# Substitutions in a minibinder against a phosphoesterase

The target was a phosphoesterase from Eubacteriales.

Target sequence: MRKYIICSDIHGRSENLKQLLADEQDADGLIIAGDLELDPDVIADLVYRNYMNDCPIHAVSGNCDSYNPAAQRLRPIDVFDIAGGNRVFLTHGNRYGVPGTDVLSYAAEEQGCNIVIFGHTHMFFCEREAGILFINPGALKSFEYAIMTVSDDGSVSVERKSIR

Starting binder: MSKEEFVREIKELLRKPRPIRPLDELLEKNPEYRELLLEVVRRRVERYPADSEDEEVRQKGQNYLFMYFYFKRKLASQ

Structure prediction before any mutation:
Amino acid sequence: MRKYIICSDIHGRSENLKQLLADEQDADGLIIAGDLELDPDVIADLVYRNYMNDCPIHAVSGNCDSYNPAAQRLRPIDVFDIAGGNRVFLTHGNRYGVPGTDVLSYAAEEQGCNIVIFGHTHMFFCEREAGILFINPGALKSFEYAIMTVSDDGSVSVERKSIR
Amino acid sequence: MSKEEFVREIKELLRKPRPIRPLDELLEKNPEYRELLLEVVRRRVERYPADSEDEEVRQKGQNYLFMYFYFKRKLASQ
């Protein structure tokens, strides 16, 4: 079983990220769907100082990150594999017509992805459409995040969570 | 421990999952090598571009990049 922390739209609320990481242990990955408004070194420090979540960080830039030169090292899109043969298309969503899923679905299919993780709307969303699982964890600025669990058989479950 | 032994230990730990805790422990036992650790990680960041079209190279590059940021910040605060 593998555990992934999914958050988005932090908007500089480093204390919210710190509390999330204190509440969740033994993660196999941290996935951040943009609008961090935090320097990548702040993120790395918060994740790794605890050792409880010494795990890969998958972070993309959002529309609010374009005004922060320190976040320029983040890509706007990432594609990666996770446990169970699952493949993730990660983006903030601001250029993909969210909350609609049609443009995201096209992009995900083009990259062979069966999971799409996005943010931007600050609204939790978790639906399966045409063989793709779409996940928006809500906004960490508003104390919302999600836990994605991949079972040994490759099945995916998503739990909506809050740090309050 | 010698400089060469320290570098070999870093490279071995970097092949394993969850390398941050053991790297911190190695550094605590060998504080004279803190800049050497940062240099080894920096070279990994340069070797593995985090924006590579090769997914395996990209994943390594992203991991090394965040690891580099962690150690750079940690050492700057000392």

All structures, and all effects on binding, were computed rather than measured.

## Candidate 1

The binder received Gln62 to Glu, Asn63 to Phe and Arg73 to Asn. The first two residues had only grazed the target, whereas Arg73 formed salt bridges with target Asp41 and Asp45.

Together, the substitutions probably impaired binding severely. No reliable pose emerged, and the starting binder remained the reference. Removing a positive charge from an acidic patch was a plausible cause, though untested alone.

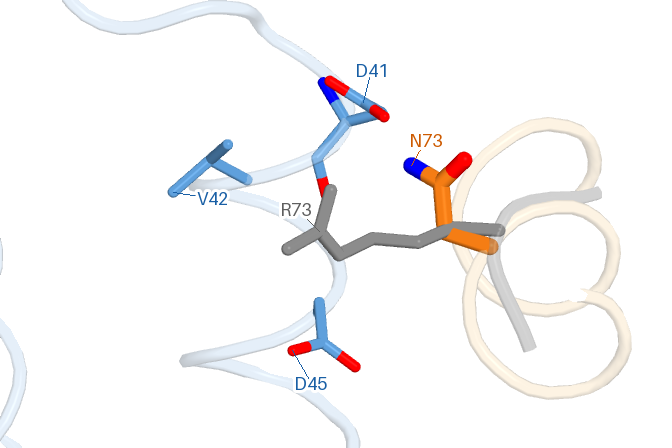
Arg73 to Asn, overlaid on the earlier pose near target Asp41, Val42 and Asp45, with the old side chain gray, the new orange and target residues blue. Each close-up shows one of several predicted models, with close polar atoms joined by dashes; the description keeps to bonds found in a majority of the models.

## Candidate 2

This candidate combined Glu53 to Asp, Gln62 to Ile and Leu65 to Trp. Binder Glu53 had no stable contact, Gln62 brushed target His58 and Asp78, and Leu65 brushed target Arg73.

In their presence, predicted binding appeared enhanced, and the candidate became the reference. Trp65 packed against target Pro40, Ala70, Arg73 and Leu74, while Asp53 and Ile62 made only light contact. The broad indole may have covered surface beyond leucine's reach, but its contribution was not isolated.

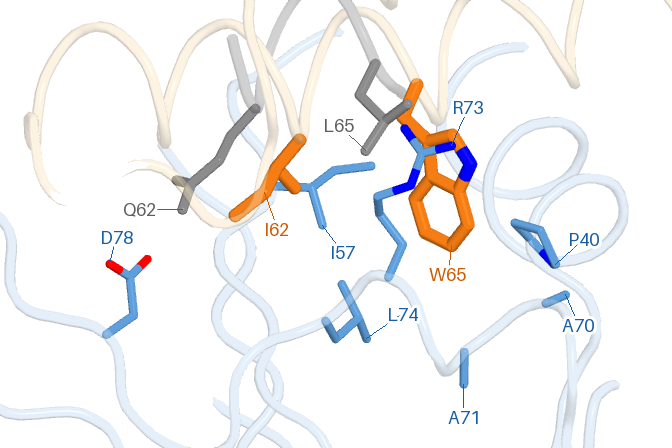
Leu65 to Trp and Gln62 to Ile, near target Pro40, Ile57, Ala70, Arg73, Leu74 and Asp78.

## Candidate 3

The substitutions were Pro19 to Lys, Glu55 to Asp and Phe66 to Leu. Binder Pro19 had grazed target Asp54, Glu55 paired with target Arg87, and Phe66 rested on target Pro40, Ile43, Ala44 and Ile57.

With these introduced, predicted affinity fell sharply. Asp55 lost the salt bridge and lay near the like-charged target Asp78. Leu66 kept the same neighbors but perhaps filled the space less fully. Either might have outweighed a new backbone hydrogen bond from Lys19 to target Asp54.

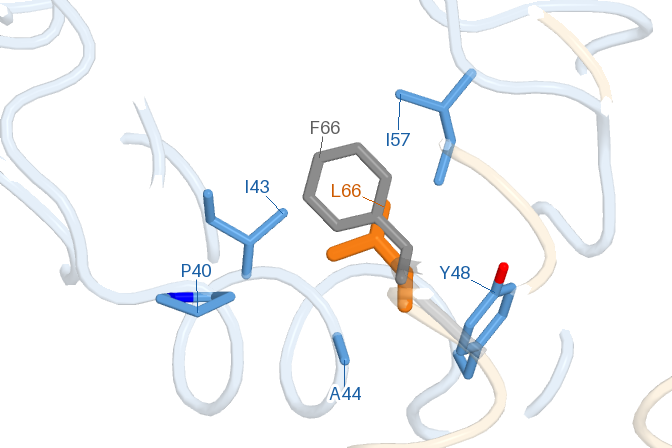
Phe66 to Leu, near target Pro40, Ile43, Ala44, Tyr48 and Ile57.

## Candidate 4

Next came Arg18 to Gln, Asp24 to Arg and Glu55 to Ala. Binder Arg18 and Glu55 had formed salt bridges with target Asp28 and Arg87, respectively, and Asp24 hydrogen-bonded to target Tyr51.

Versus the reference, this candidate was predicted to bind worse. Gln18 lay against target Met52, Arg24 found no lasting partner, and Ala55 only skimmed target Val79. The combined loss of polar pairings probably mattered.

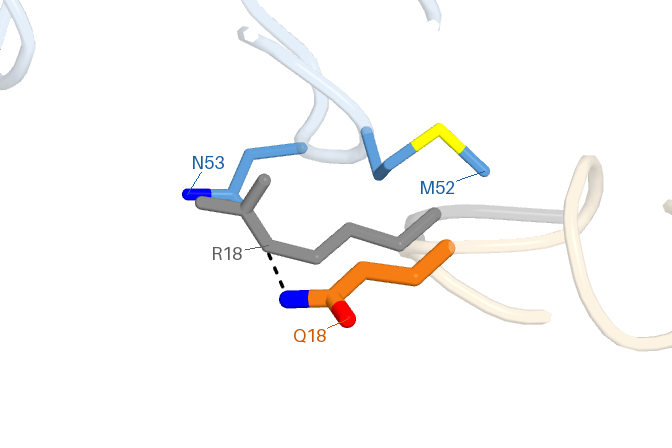
Arg18 to Gln near target Met52 and Asn53, with the old binder overlaid on the new pose.

## Candidate 5

Binder Phe66 to Gln altered the residue seated on target Pro40, Ile43, Ala44 and Ile57.

This probably weakened binding greatly, and no dependable pose was found. A polar amide presumably suited that hydrophobic patch poorly.

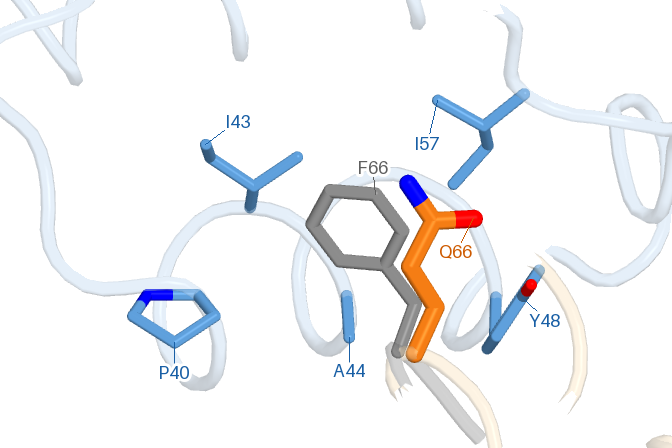
Phe66 to Gln, overlaid on the earlier pose near target Pro40, Ile43, Ala44 and Ile57.

## Candidate 6

Binder Tyr70 to Phe removed the hydroxyl from a ring lying against target Ala44, Asp45 and Tyr48.

In its presence, modelled binding appeared unaffected, and the reference was retained. Phe70 kept those contacts, suggesting that the hydroxyl contributed little.

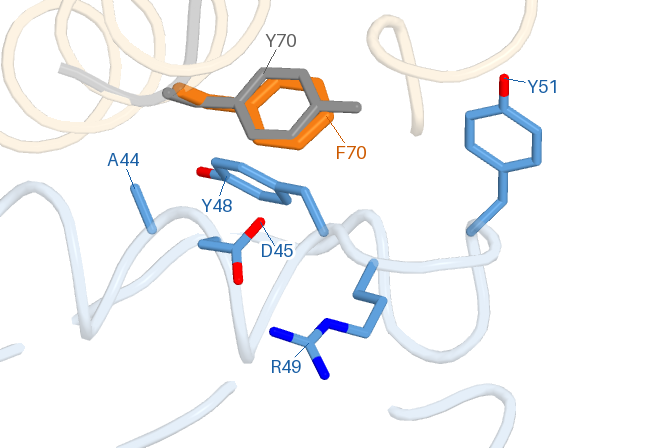
Tyr70 to Phe, near target Ala44, Asp45 and Tyr48.

## Candidate 7

This candidate carried Pro19 to Gly, Glu55 to Asp and Asn63 to Tyr. Binder Pro19 had lightly touched target Asp54, Glu55 reached target Arg87, and Asn63 hydrogen-bonded to the backbone of target Ile57.

With these introduced, computed affinity dropped steeply, leaving no credible pose. Added flexibility, a shorter acid or a bulky ring could each have been responsible.

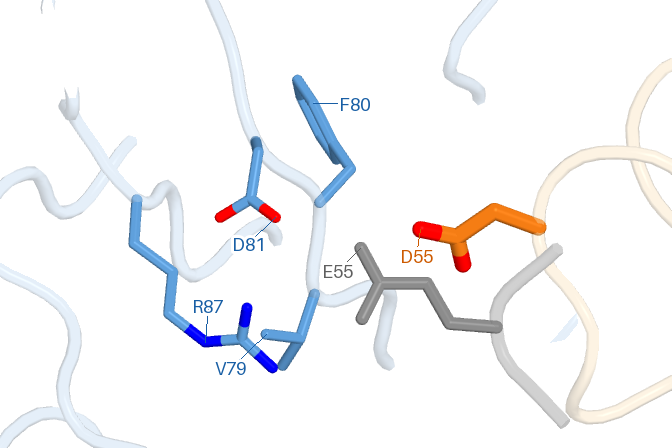
Glu55 to Asp, near target Val79, Phe80, Asp81 and Arg87.

## Candidate 8

Binder Phe69 to Tyr added a hydroxyl to a ring contacting target Pro40 and Asp41.

The candidate was predicted to bind about as well as the reference, which stood. Tyr69 packed against the same residues, its hydroxyl apparently tolerated without finding a partner.

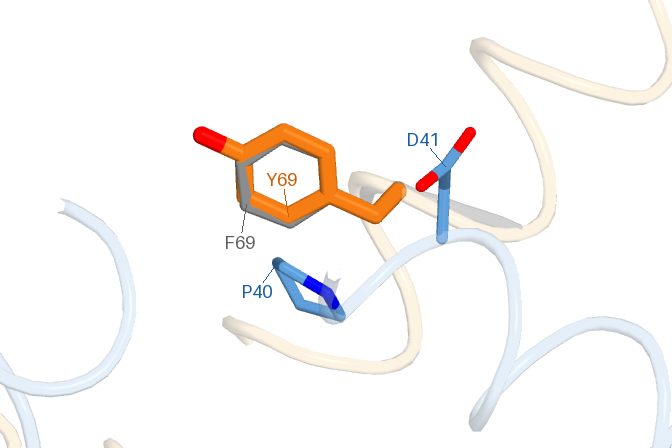
Phe69 to Tyr, near target Pro40 and Asp41.

## Candidate 9

The substitutions were Arg18 to Trp, Ile20 to Asn and Asp24 to Glu. Binder Arg18 had bonded to target Asp28 and the backbones of Ala27 and Asp54. Ile20 nestled among target Tyr48, Tyr51 and Asp54, and Asp24 hydrogen-bonded to that Tyr51.

The set probably impaired binding heavily. Trp18 touched target Asp54 and Pro56 without arginine's polar bonds, Asn20 retained only target Tyr48, and Glu24 made no steady contact. This whole region seemed to have loosened its grip.

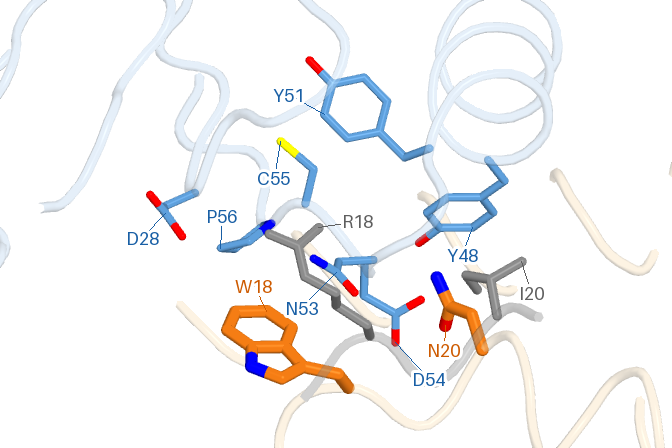
Arg18 to Trp and Ile20 to Asn, near target Asp28, Tyr48, Tyr51, Asp54 and Pro56.

## Candidate 10

Binder Arg58 to His replaced a residue that formed a salt bridge with target Asp78, despite lying near the positive target Arg75.

In its presence, predicted binding appeared diminished. His58 hydrogen-bonded to target Arg75 but lost Asp78, and binder Glu55 switched from target Arg87 to Arg75. The shorter, largely neutral side chain apparently could not sustain the original charge network.

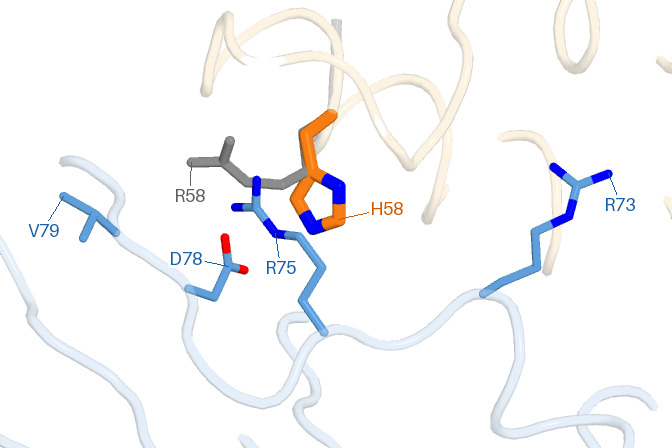
Arg58 to His, near target Arg73, Arg75, Asp78 and Val79.

## Candidate 11

Binder Phe66 to Ser placed a small side chain where the ring had met target Pro40, Ile43, Ala44 and Ile57.

With serine introduced, predicted affinity fell drastically, and the pose became uncertain. Together with the glutamine result, this suggested a need for nonpolar bulk.

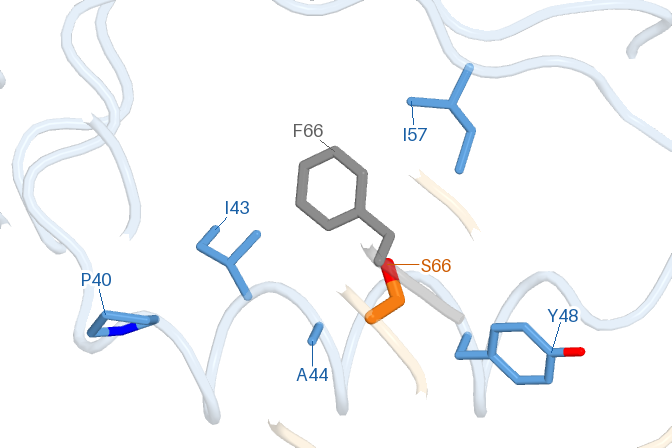
Phe66 to Ser, near target Pro40, Ile43, Ala44 and Ile57.

## Candidate 12

Binder Ala50 to Pro changed a loop residue that had grazed target Arg73 and Arg75.

Versus the reference, this candidate was predicted to bind better, and it became the new reference. Pro50 packed against target Arg73, which also gained a salt bridge from binder Asp51. Proline may have stiffened the loop in a favorable shape.

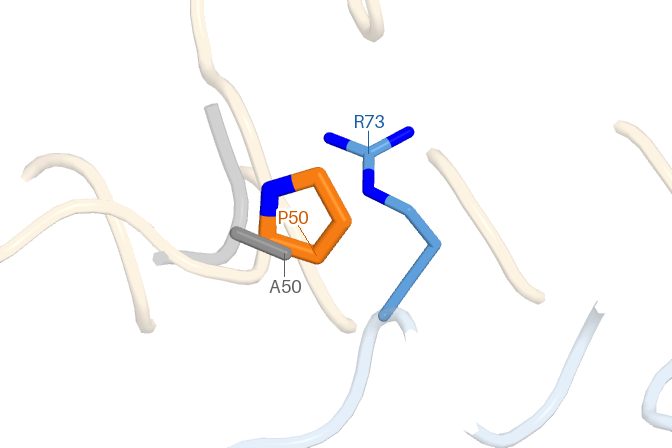
Ala50 to Pro, near target Arg73.

## Candidate 13

Binder Ile20 to Leu rearranged a side chain lying against target Tyr48, Tyr51 and Asp54.

This probably impaired binding. Leu20 kept the other contacts, including a backbone hydrogen bond to target Asp54, but lost target Tyr51, as Asn20 had. Shape therefore seemed to matter as well as hydrophobicity.

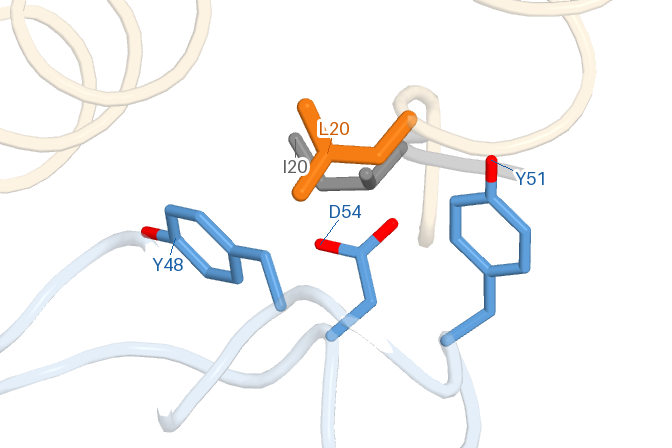
Ile20 to Leu, near target Tyr48, Tyr51 and Asp54.

## Candidate 14

This candidate combined Arg21 to Lys, Asp51 to Pro and Lys74 to Glu. Binder Arg21 had leaned on target Tyr51, Lys74 brushed it, and Asp51 paired with target Arg73.

In their presence, modelled binding appeared greatly diminished. Lys21 still touched target Tyr51, but Pro51 and Glu74 had no stable partners, and binder Pro50 and Ser52 lost their hold on target Arg73 and Arg75. Disruption of this loop was a likely, though unisolated, cause.

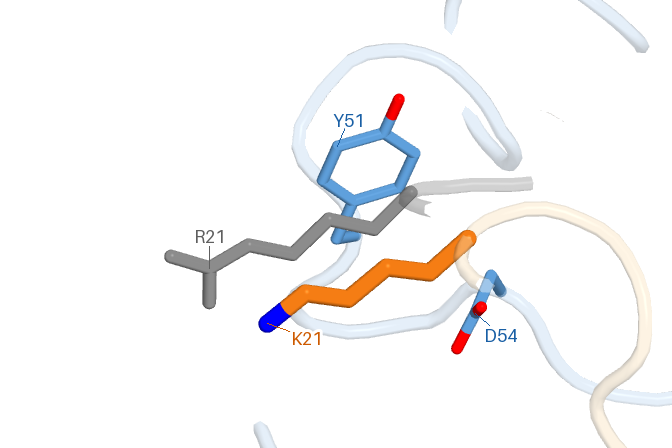
Arg21 to Lys, near target Tyr51 and Asp54.

## Candidate 15

Binder Glu25 to Leu changed a helical residue without persistent target contact.

With leucine introduced, predicted affinity held steady, and the reference was kept. Leu25 likewise stayed clear of the target, which probably explained the indifference.

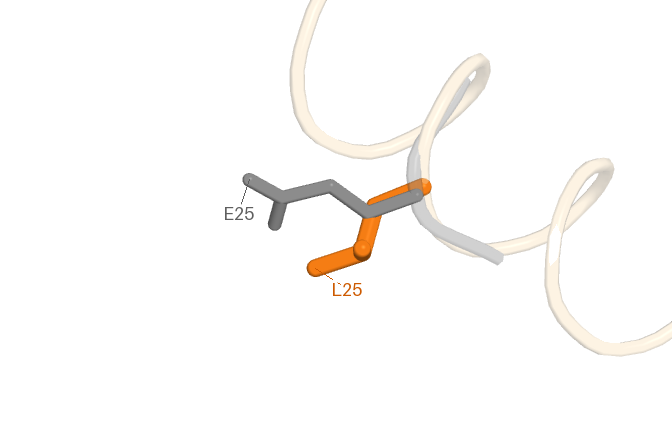
Glu25 to Leu, with no target residue close enough to be drawn.

## The final design

Candidate 12 was the best overall, carrying Ala50 to Pro, Glu53 to Asp, Gln62 to Ile and Leu65 to Trp. It had a confidently modelled interface and was predicted to bind far better than the starting binder.

Final sequence: MSKEEFVREIKELLRKPRPIRPLDELLEKNPEYRELLLEVVRRRVERYPPDSDDEEVRQKGINYWFMYFYFKRKLASQ

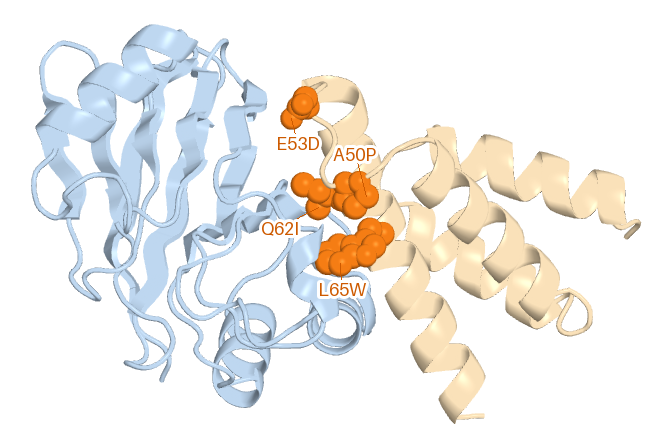
The final complex, with the target pale blue, the binder pale orange and substituted side chains as orange spheres.

The predictions favored an aromatic core on the binder: Phe66 on the patch around target Ile43 and Ile57, Trp65 beside it, and either Phe or Tyr at positions 69 and 70. They preferred Ile20 against target Tyr48 and Tyr51, and Pro50 against target Arg73.

Around this core they favored complementary charges: binder Arg18, Arg58 and Arg73 facing target Asp28, Asp78 and the Asp41/Asp45 pair, respectively, and binder Asp51, Asp53 and Glu55 facing target Arg73, Arg75 and Arg87. Binder Asp24 and Asn63 supplied hydrogen bonds. Among these polar residues, only Arg58 was tested alone. The predictions argued against polar residues at binder position 66, leucine at 20, and combinations that broke the salt bridges.